Side-chain swaps in a nanobody designed against N-glycosylase

Target, N-glycosylase: MDELVKVLETIDDEFMVREWLVRNVKGVGYKEASHFLRNIGFKNLSIIDFHIIDLLARYGLIKRPRSLTRRRYLEIEGLLRRISEKLGISLAELDLYLWYMETGRILK

Starting nanobody, numbered sequentially along the chain: QVQLVESGGGLVQAGGSLRLSCAASESPFSRYNMGWFRQAPGPEREFVATIQWEDGTTYYRNSVKGRFTISRDNAKNTVYLQMNNMKPEDTAVYYCAAIRPGKILLADNADYWGQGTQVTVSS

Predicted starting complex, target first:
Amino acid sequence: MDELVKVLETIDDEFMVREWLVRNVKGVGYKEASHFLRNIGFKNLSIIDFHIIDLLARYGLIKRPRSLTRRRYLEIEGLLRRISEKLGISLAELDLYLWYMETGRILK
Amino acid sequence: QVQLVESGGGLVQAGGSLRLSCAASESPFSRYNMGWFRQAPGPEREFVATIQWEDGTTYYRNSVKGRFTISRDNAKNTVYLQMNNMKPEDTAVYYCAAIRPGKILLADNADYWGQGTQVTVSS
């Protein structure tokens, strides 16, 4: 925890902080790290799970992957970022709309 | 024993450009994550940019995004920092640093440091 606090104080690139979390915190993957960073105020990371993958695959935007590797996660996040830019909203805001479309409720 | 040697520092006018180089003494260094830090008067080295060896992914301090570009030439065992549209706030001693693969380069975990090169931006 003290090490994480220092990282957050000295690194302002949220993608770099996410990589640090994934590489240094056991049991934390890209989804978990993105969720944590969102909860503390970062807005440009996607929280990608099977709900989002199901939605994107259903609309033909991606082919359903067998597993969500680092490369695949970042590619799907890139797609979502391009969508959010066209809509004029953050990735955090887009994530809320996608969750609502898939589940019928807003998740935090 | 690995040595990192910076070069290319100097005096530049605001709005100008400089290119820093960091040459490594050993060829296995192509597998290290490399980066640049800087220190203005004050206690801490500030992260500037890093480049990952596995896929060439780069990260930047937000205040330099769009102005600075980190790159590397593995054949020459050299990492570069192209600094464009420089501002007085960029004045600092710039340090090259390296860390073993699999780690994210930070000021407190670097395996190797260069001796530093002064960059001064006049207004």

All structures and outcomes described here were predicted by computation, and none was measured in an experiment.

1. K103G, made on the starting design as the first template, was disfavored by the calculation. The binder's Lys103, in CDR3, had only grazed the target's Arg23, yet with glycine there the mutant could not be placed reliably on the target. So faint a contact explains little. Glycine allows more backbone conformations than other residues and may have loosened the loop.

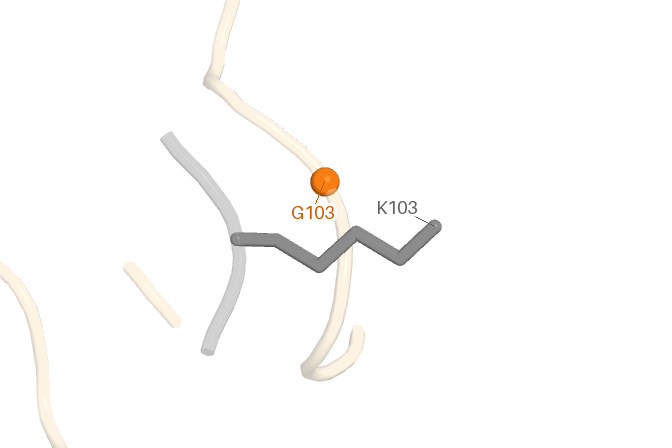
The K103G site, with no target residue near enough to draw; close-ups show the old side chain in gray, the new one in orange and target residues in blue. The close-ups each come from a single predicted structure, whose polar contacts are dashed; the description keeps to bonds found in a majority of the models.

2. L106W was predicted to weaken binding greatly. Leu106 of CDR3 had rested against Ile11 in a target loop, a pairing of two greasy side chains. The tryptophan mutant had no dependable binding geometry. Tryptophan is also hydrophobic, but its rigid double ring was probably too large for the space that leucine filled.

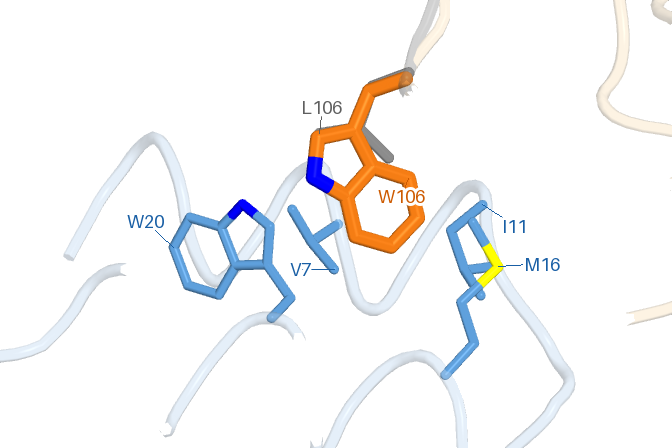
L106W superposed on the template's pose, with target Val7, Ile11, Met16 and Trp20.

3. For Y59N/K103T, the predicted effect was strongly negative. Tyr59 of CDR2 had lain across the target's Asp13, Phe15, Met16 and Glu19, while Lys103 merely brushed Arg23. No trustworthy complex emerged. A short, polar asparagine cannot cover the surface that an aromatic ring does, which makes Y59N a likely culprit, although position 103 had already proved sensitive.

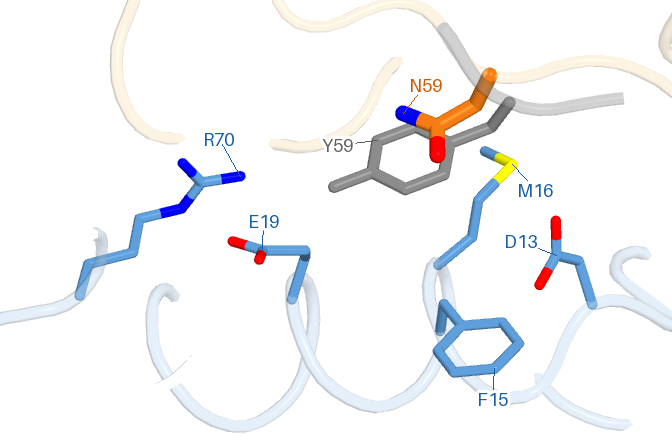
Y59N beside target Asp13, Phe15, Met16, Glu19 and Arg70.

4. N33Q was predicted to be harmful. Asn33 of CDR1 had been at the edge of contact with the target's Arg23, and the mutant's position on the target became uncertain. Glutamine keeps the same amide and adds just one methylene group. The contacts did not explain why so modest a change mattered in this template.

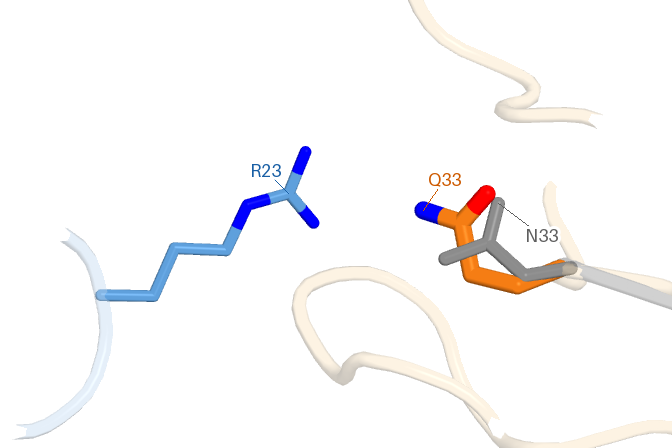
N33Q next to target Arg23.

5. The calculation strongly disfavored T57R/D111K. Thr57 of CDR2 had lightly touched the target's Arg70, and Asp111 of CDR3 had no lasting contact. The mutant found no convincing pose. Both swaps made the binder more positive, and Arg57 may have been repelled by Arg70 or competed with it for the binder's Asp55, its salt-bridge partner. Neither swap was tested alone.

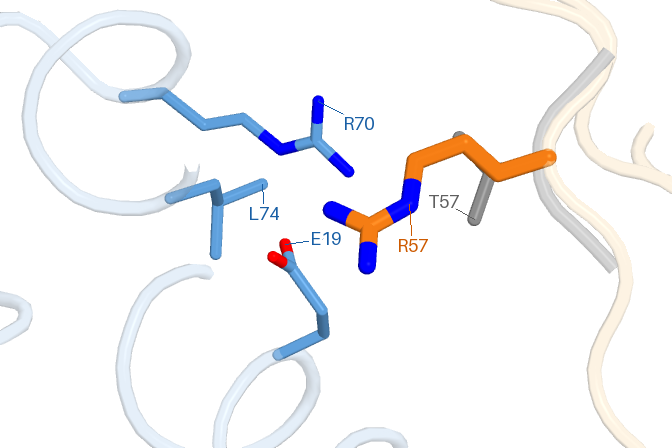
T57R overlaid on the template's pose, near target Glu19, Arg70 and Leu74.

6. Y59I was predicted to be very harmful. With isoleucine replacing the ring that had covered the target's Asp13, Phe15, Met16 and Glu19, no reliable complex was obtained. This single swap suggested that hydrophobicity alone was not enough here. A compact, branched side chain has neither tyrosine's flat face nor its reach, and it lacks the hydroxyl that suits a partly polar surface.

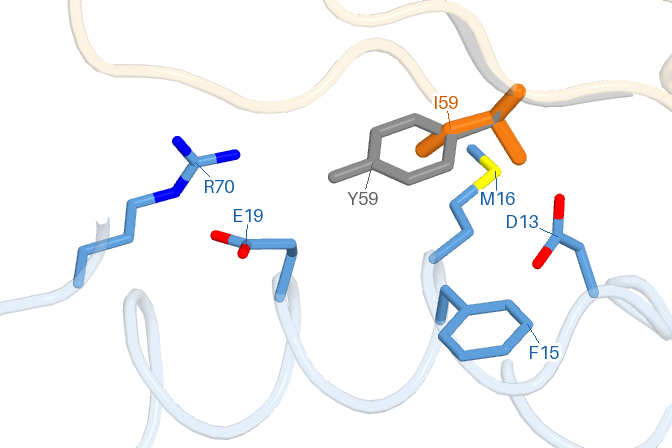
Y59I laid onto the template's pose, among target Asp13, Phe15, Met16, Glu19 and Arg70.

7. P101D was favored by the calculation, and this mutant became the template. Neither proline nor aspartate at this CDR3 position held a steady contact with the target, so the contacts did not account for the gain. Removing proline's backbone constraint may have let the loop settle better, or the negative charge may have complemented the target's Arg23 from a distance.

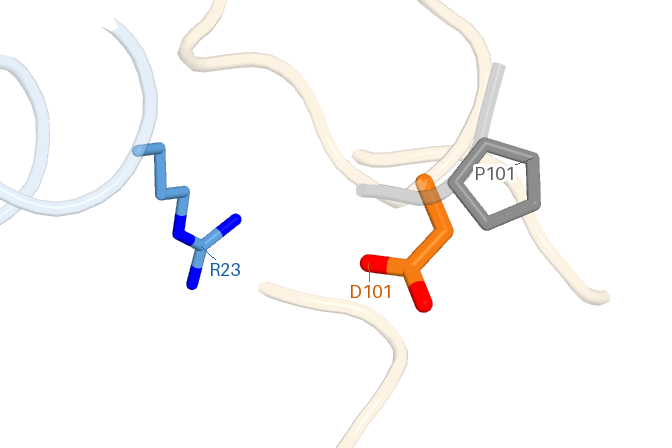
P101D with target Arg23.

8. N33F/G102H had a large negative predicted effect. Asn33 in CDR1 and Gly102 in CDR3 had both skimmed the target's Arg23, and the mutant could not be docked with any certainty. Two rings near the same arginine may have crowded it. Glycine also tolerates backbone angles that histidine does not, so the loop itself may have been strained.

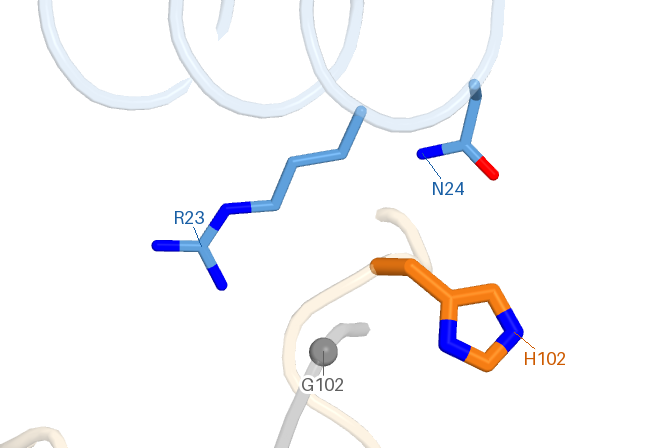
G102H superposed on the template's pose, beside target Arg23 and Asn24.

9. I99T/R100P was predicted to weaken binding. These CDR3 positions made no persistent contact with the target before or after the swaps, so any explanation had to be indirect. Threonine reduced the hydrophobic bulk, while proline removed a charge and restricted the backbone. Either could have changed how the loop presented the binder's Ile104 and Leu106.

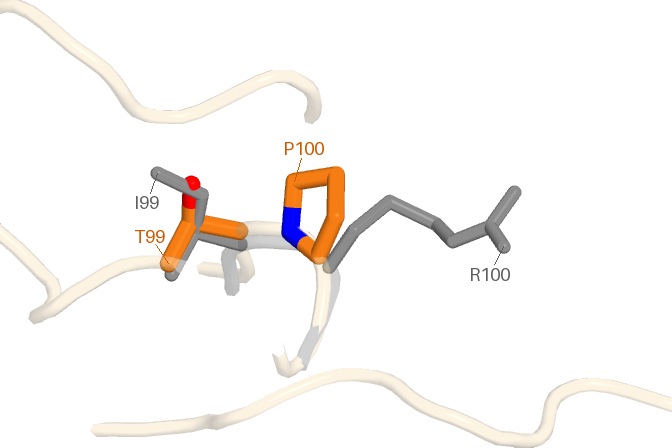
I99T/R100P, with no target residue close enough to be drawn.

10. D55G/I104L was heavily disfavored by the calculation. Asp55 of CDR2 had formed a salt bridge with the target's Arg70, and Ile104 of CDR3 had nestled against the helical residues Met16, Glu19, Trp20 and Arg23. The mutant took a different pose, with Gly55 just reaching target Asp2 and Leu104 lying against target Val28 and Phe36. Losing the charge pair, reshaping the hydrophobic anchor, or both may have dislodged it.

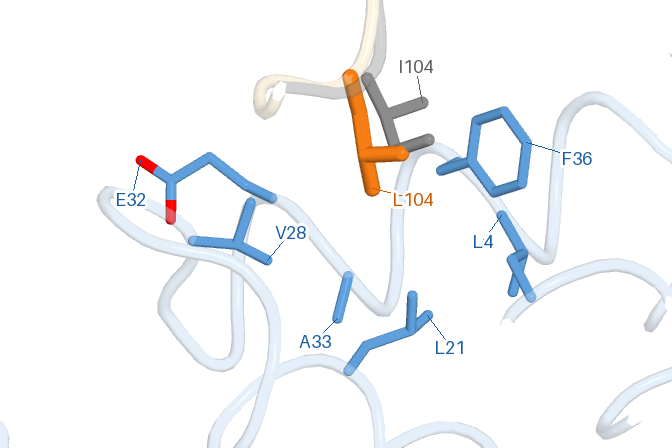
I104L with the old binder laid onto the new pose, near target Leu4, Leu21, Val28, Glu32, Ala33 and Phe36.

11. The predicted effect of K103T/L106T was sharply negative. The binder's Lys103 had been marginally in touch with target Arg23, and Leu106 had leaned on target Ile11. The mutant had no well-defined pose. Threonine is shorter and more polar than leucine and would probably cover Ile11 poorly, though the swap at 103 may have shared the blame.

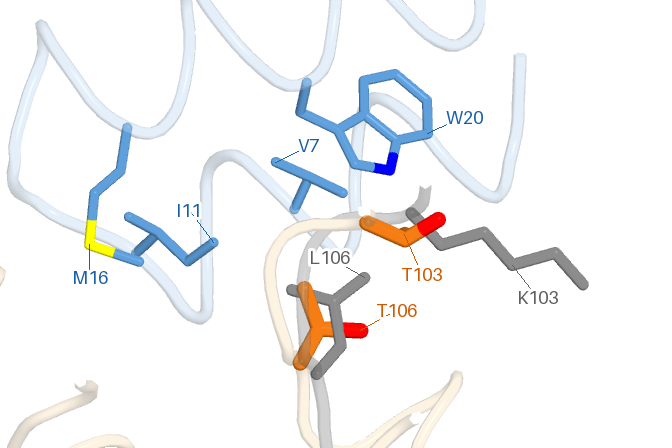
K103T/L106T with target Val7, Ile11, Met16 and Trp20.

12. Y59R/D101A was predicted to weaken binding severely. In this template, the binder's Tyr59 covered target Asp13, Phe15 and Met16, while Asp101 stayed clear of the target. No credible complex was found. Arginine might have paired with Asp13, but its flexible, charged side chain seemed a poor substitute for a ring against Phe15 and Met16. D101A also removed the aspartate introduced in mutant 7.

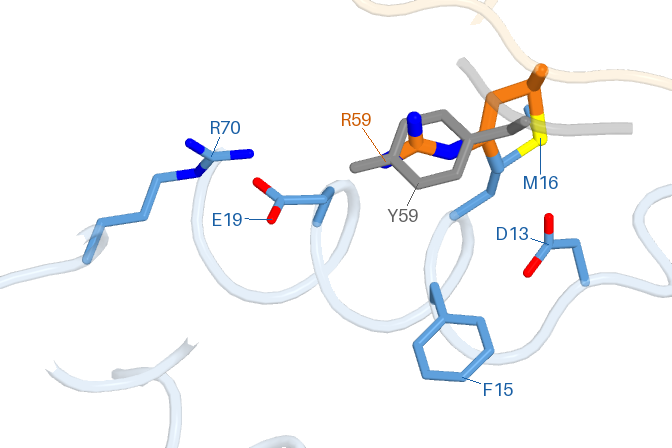
Y59R among target Asp13, Phe15, Met16, Glu19 and Arg70.

13. Y59W/L106F was predicted to be highly harmful. The binder's Tyr59 had sat on target Asp13, Phe15 and Met16, and Leu106 on Ile11, but with larger side chains at both positions the placement became unreliable. Keeping an aromatic ring at 59 and a hydrophobic group at 106 was therefore not sufficient. Alongside the earlier swaps, this suggested that the sites required particular shapes.

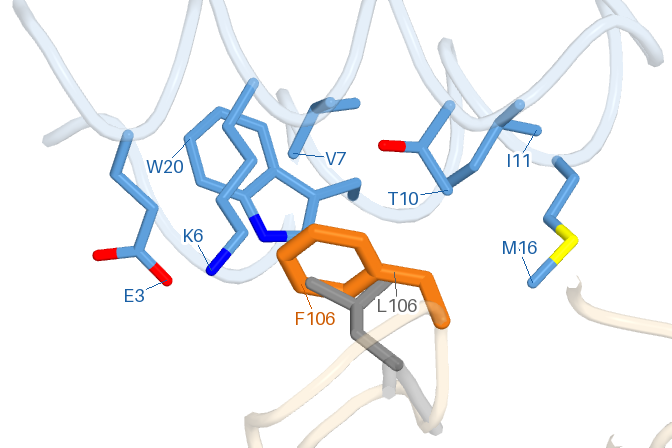
L106F with target residues including Val7, Thr10, Ile11, Met16 and Trp20.

14. N33Q/D108W was predicted to strengthen binding, and both swaps entered the template. Asp108 of CDR3 had only grazed the target's Lys6. Trp108 lay against Glu3, Lys6 and Val7 of the N-terminal helix and formed a hydrogen bond to Glu3. An indole suits such a patch, since it can cover nonpolar atoms while donating a hydrogen bond. The binder's Gln33 brushed target Arg23, as Asn33 had. Because N33Q alone had been disfavored on the first template, tryptophan was the likelier source of the gain, but it was never introduced separately.

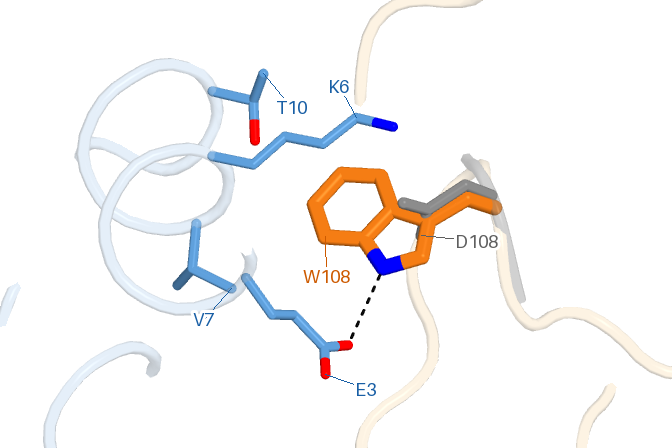
D108W against target Glu3, Lys6, Val7 and Thr10.

15. The calculation weighed heavily against D55G/W108I. The swaps removed the binder carboxylate that paired with target Arg70 and the indole that covered target Glu3, Lys6 and Val7, and the mutant had no secure pose. Glycine carries no charge, and isoleucine offers less surface and no side-chain hydrogen bond to Glu3. The cost could not be divided between the two.

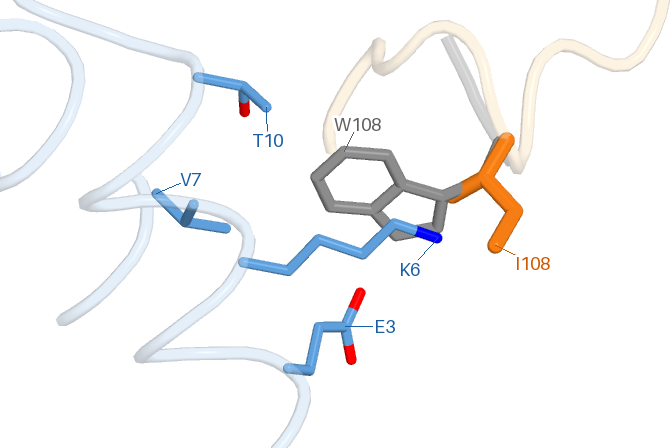
W108I overlaid on the template's pose, with target Glu3, Lys6, Val7 and Thr10.

16. For T50Q/L105V, the predicted effect was negative. Thr50 of CDR2 had pressed against the target's Met16, whereas Gln50 made only glancing contact. In CDR3, Leu105 and its replacement valine both touched Met16 lightly. A longer, polar side chain at 50 and a shorter one at 105 may have left the methionine less snugly enclosed.

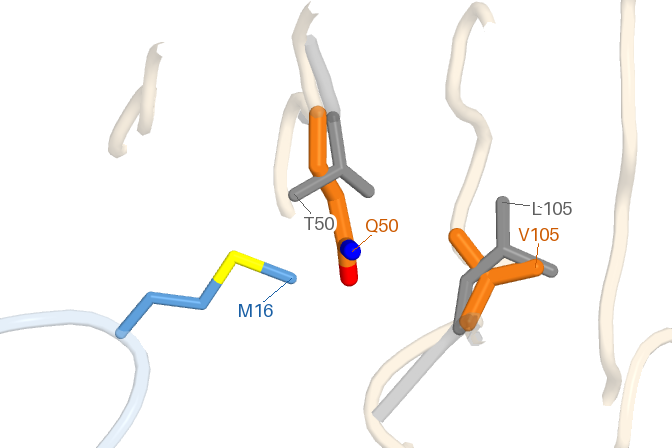
T50Q/L105V around target Met16.

17. G102I/I104L was predicted to weaken binding substantially. The binder's Gly102 had skimmed target Arg23, and Ile104 had fitted against Met16, Glu19, Trp20 and Arg23. The mutant could not be positioned with confidence. Leucine matches isoleucine in size but branches farther from the backbone, which may have spoiled the fit. Equally, a branched residue in place of glycine could have distorted CDR3.

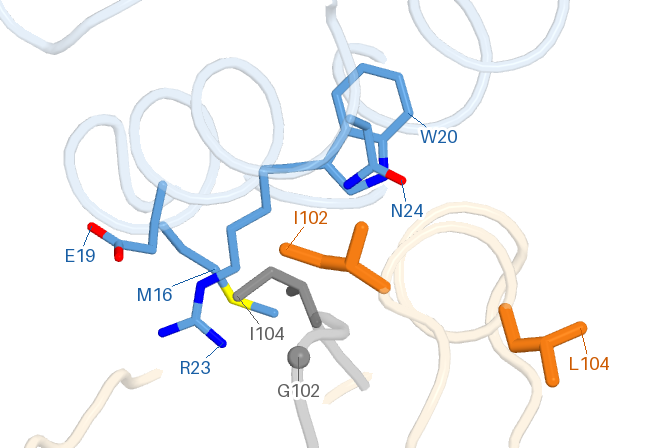
G102I/I104L superposed on the template's pose, with target Met16, Glu19, Trp20, Arg23 and Asn24.

18. I104Y/W108E was strongly disfavored by the calculation. Both CDR3 residues had been well engaged, Ile104 with target Met16, Glu19, Trp20 and Arg23, and Trp108 with Glu3, Lys6 and Val7. No dependable pose remained. Tyrosine may have been too bulky for the first site. At the second, glutamate gave up the ring and could have been repelled by Glu3, despite the neighboring Lys6.

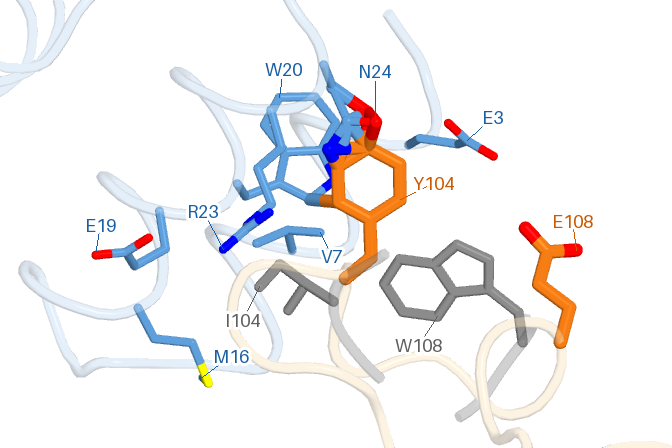
I104Y/W108E with target Glu3, Val7, Met16, Glu19, Trp20, Arg23 and Asn24.

19. Q52E/T57S was predicted to be helpful, and both CDR2 swaps were kept. Gln52 had scarcely reached the target's Arg23, whereas Glu52 formed a salt bridge with it, although this put a negative charge near target Glu19. Ser57 grazed target Arg70 as threonine had, and the binder's Thr50 no longer pressed on Met16. The new salt bridge plausibly outweighed the repulsion and the lost contact, but a contribution from serine could not be excluded.

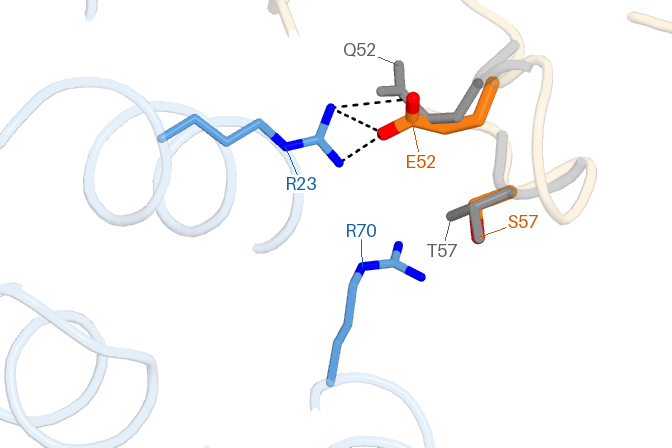
Q52E/T57S with target Arg23 and Arg70.

Mutant 19 was the best design overall. It carried N33Q/Q52E/T57S/P101D/D108W, had a confidently modelled interface and was predicted to bind far better than the starting nanobody.

Final sequence: QVQLVESGGGLVQAGGSLRLSCAASESPFSRYQMGWFRQAPGPEREFVATIEWEDGSTYYRNSVKGRFTISRDNAKNTVYLQMNNMKPEDTAVYYCAAIRDGKILLAWNADYWGQGTQVTVSS

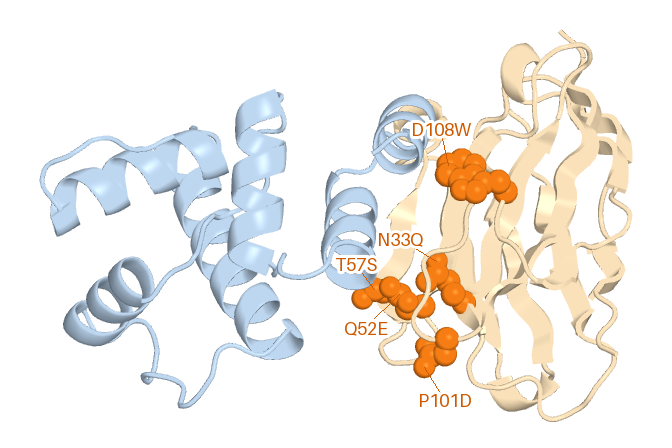
The whole final complex, with the target in pale blue, the binder in pale orange and side chains that differ from the start as orange spheres.

The predictions favored a binder that covered the target's hydrophobic patch with closely fitting side chains. Tyr59 lay on target Asp13, Phe15 and Met16, Ile104 on Met16, Glu19, Trp20 and Arg23, Leu106 on Val7 and Ile11, and framework Phe47 on Ile11 and Met16. Trp108 extended this surface onto the N-terminal helix, offering a broad ring and a hydrogen bond to target Glu3. Single swaps supported tyrosine at 59 and leucine at 106, while the evidence for 104 and 108 came from paired swaps.

Around this core, the favored designs answered the target's charges with opposite ones. Binder Glu52 paired with Arg23, Asp55 with Arg70, and Lys65 with Asp13. Framework Tyr60 and Asn62 added backbone-mediated hydrogen bonds to target Asp13 and Asp12, respectively, although no framework position was varied. Aspartate was preferred to proline at 101 even without a direct contact.

The predictions argued against replacing Tyr59, enlarging or shrinking Leu106, and reshaping Ile104. With less certainty, because the swaps came in pairs, they also argued against removing Asp55 or Trp108, placing a positive charge at 57 near target Arg70, and adding bulk at Gly102. They favored leaving Ile99, Arg100 and Lys103 in place as well, perhaps because these residues shaped the loop that carried the main hydrophobic contacts.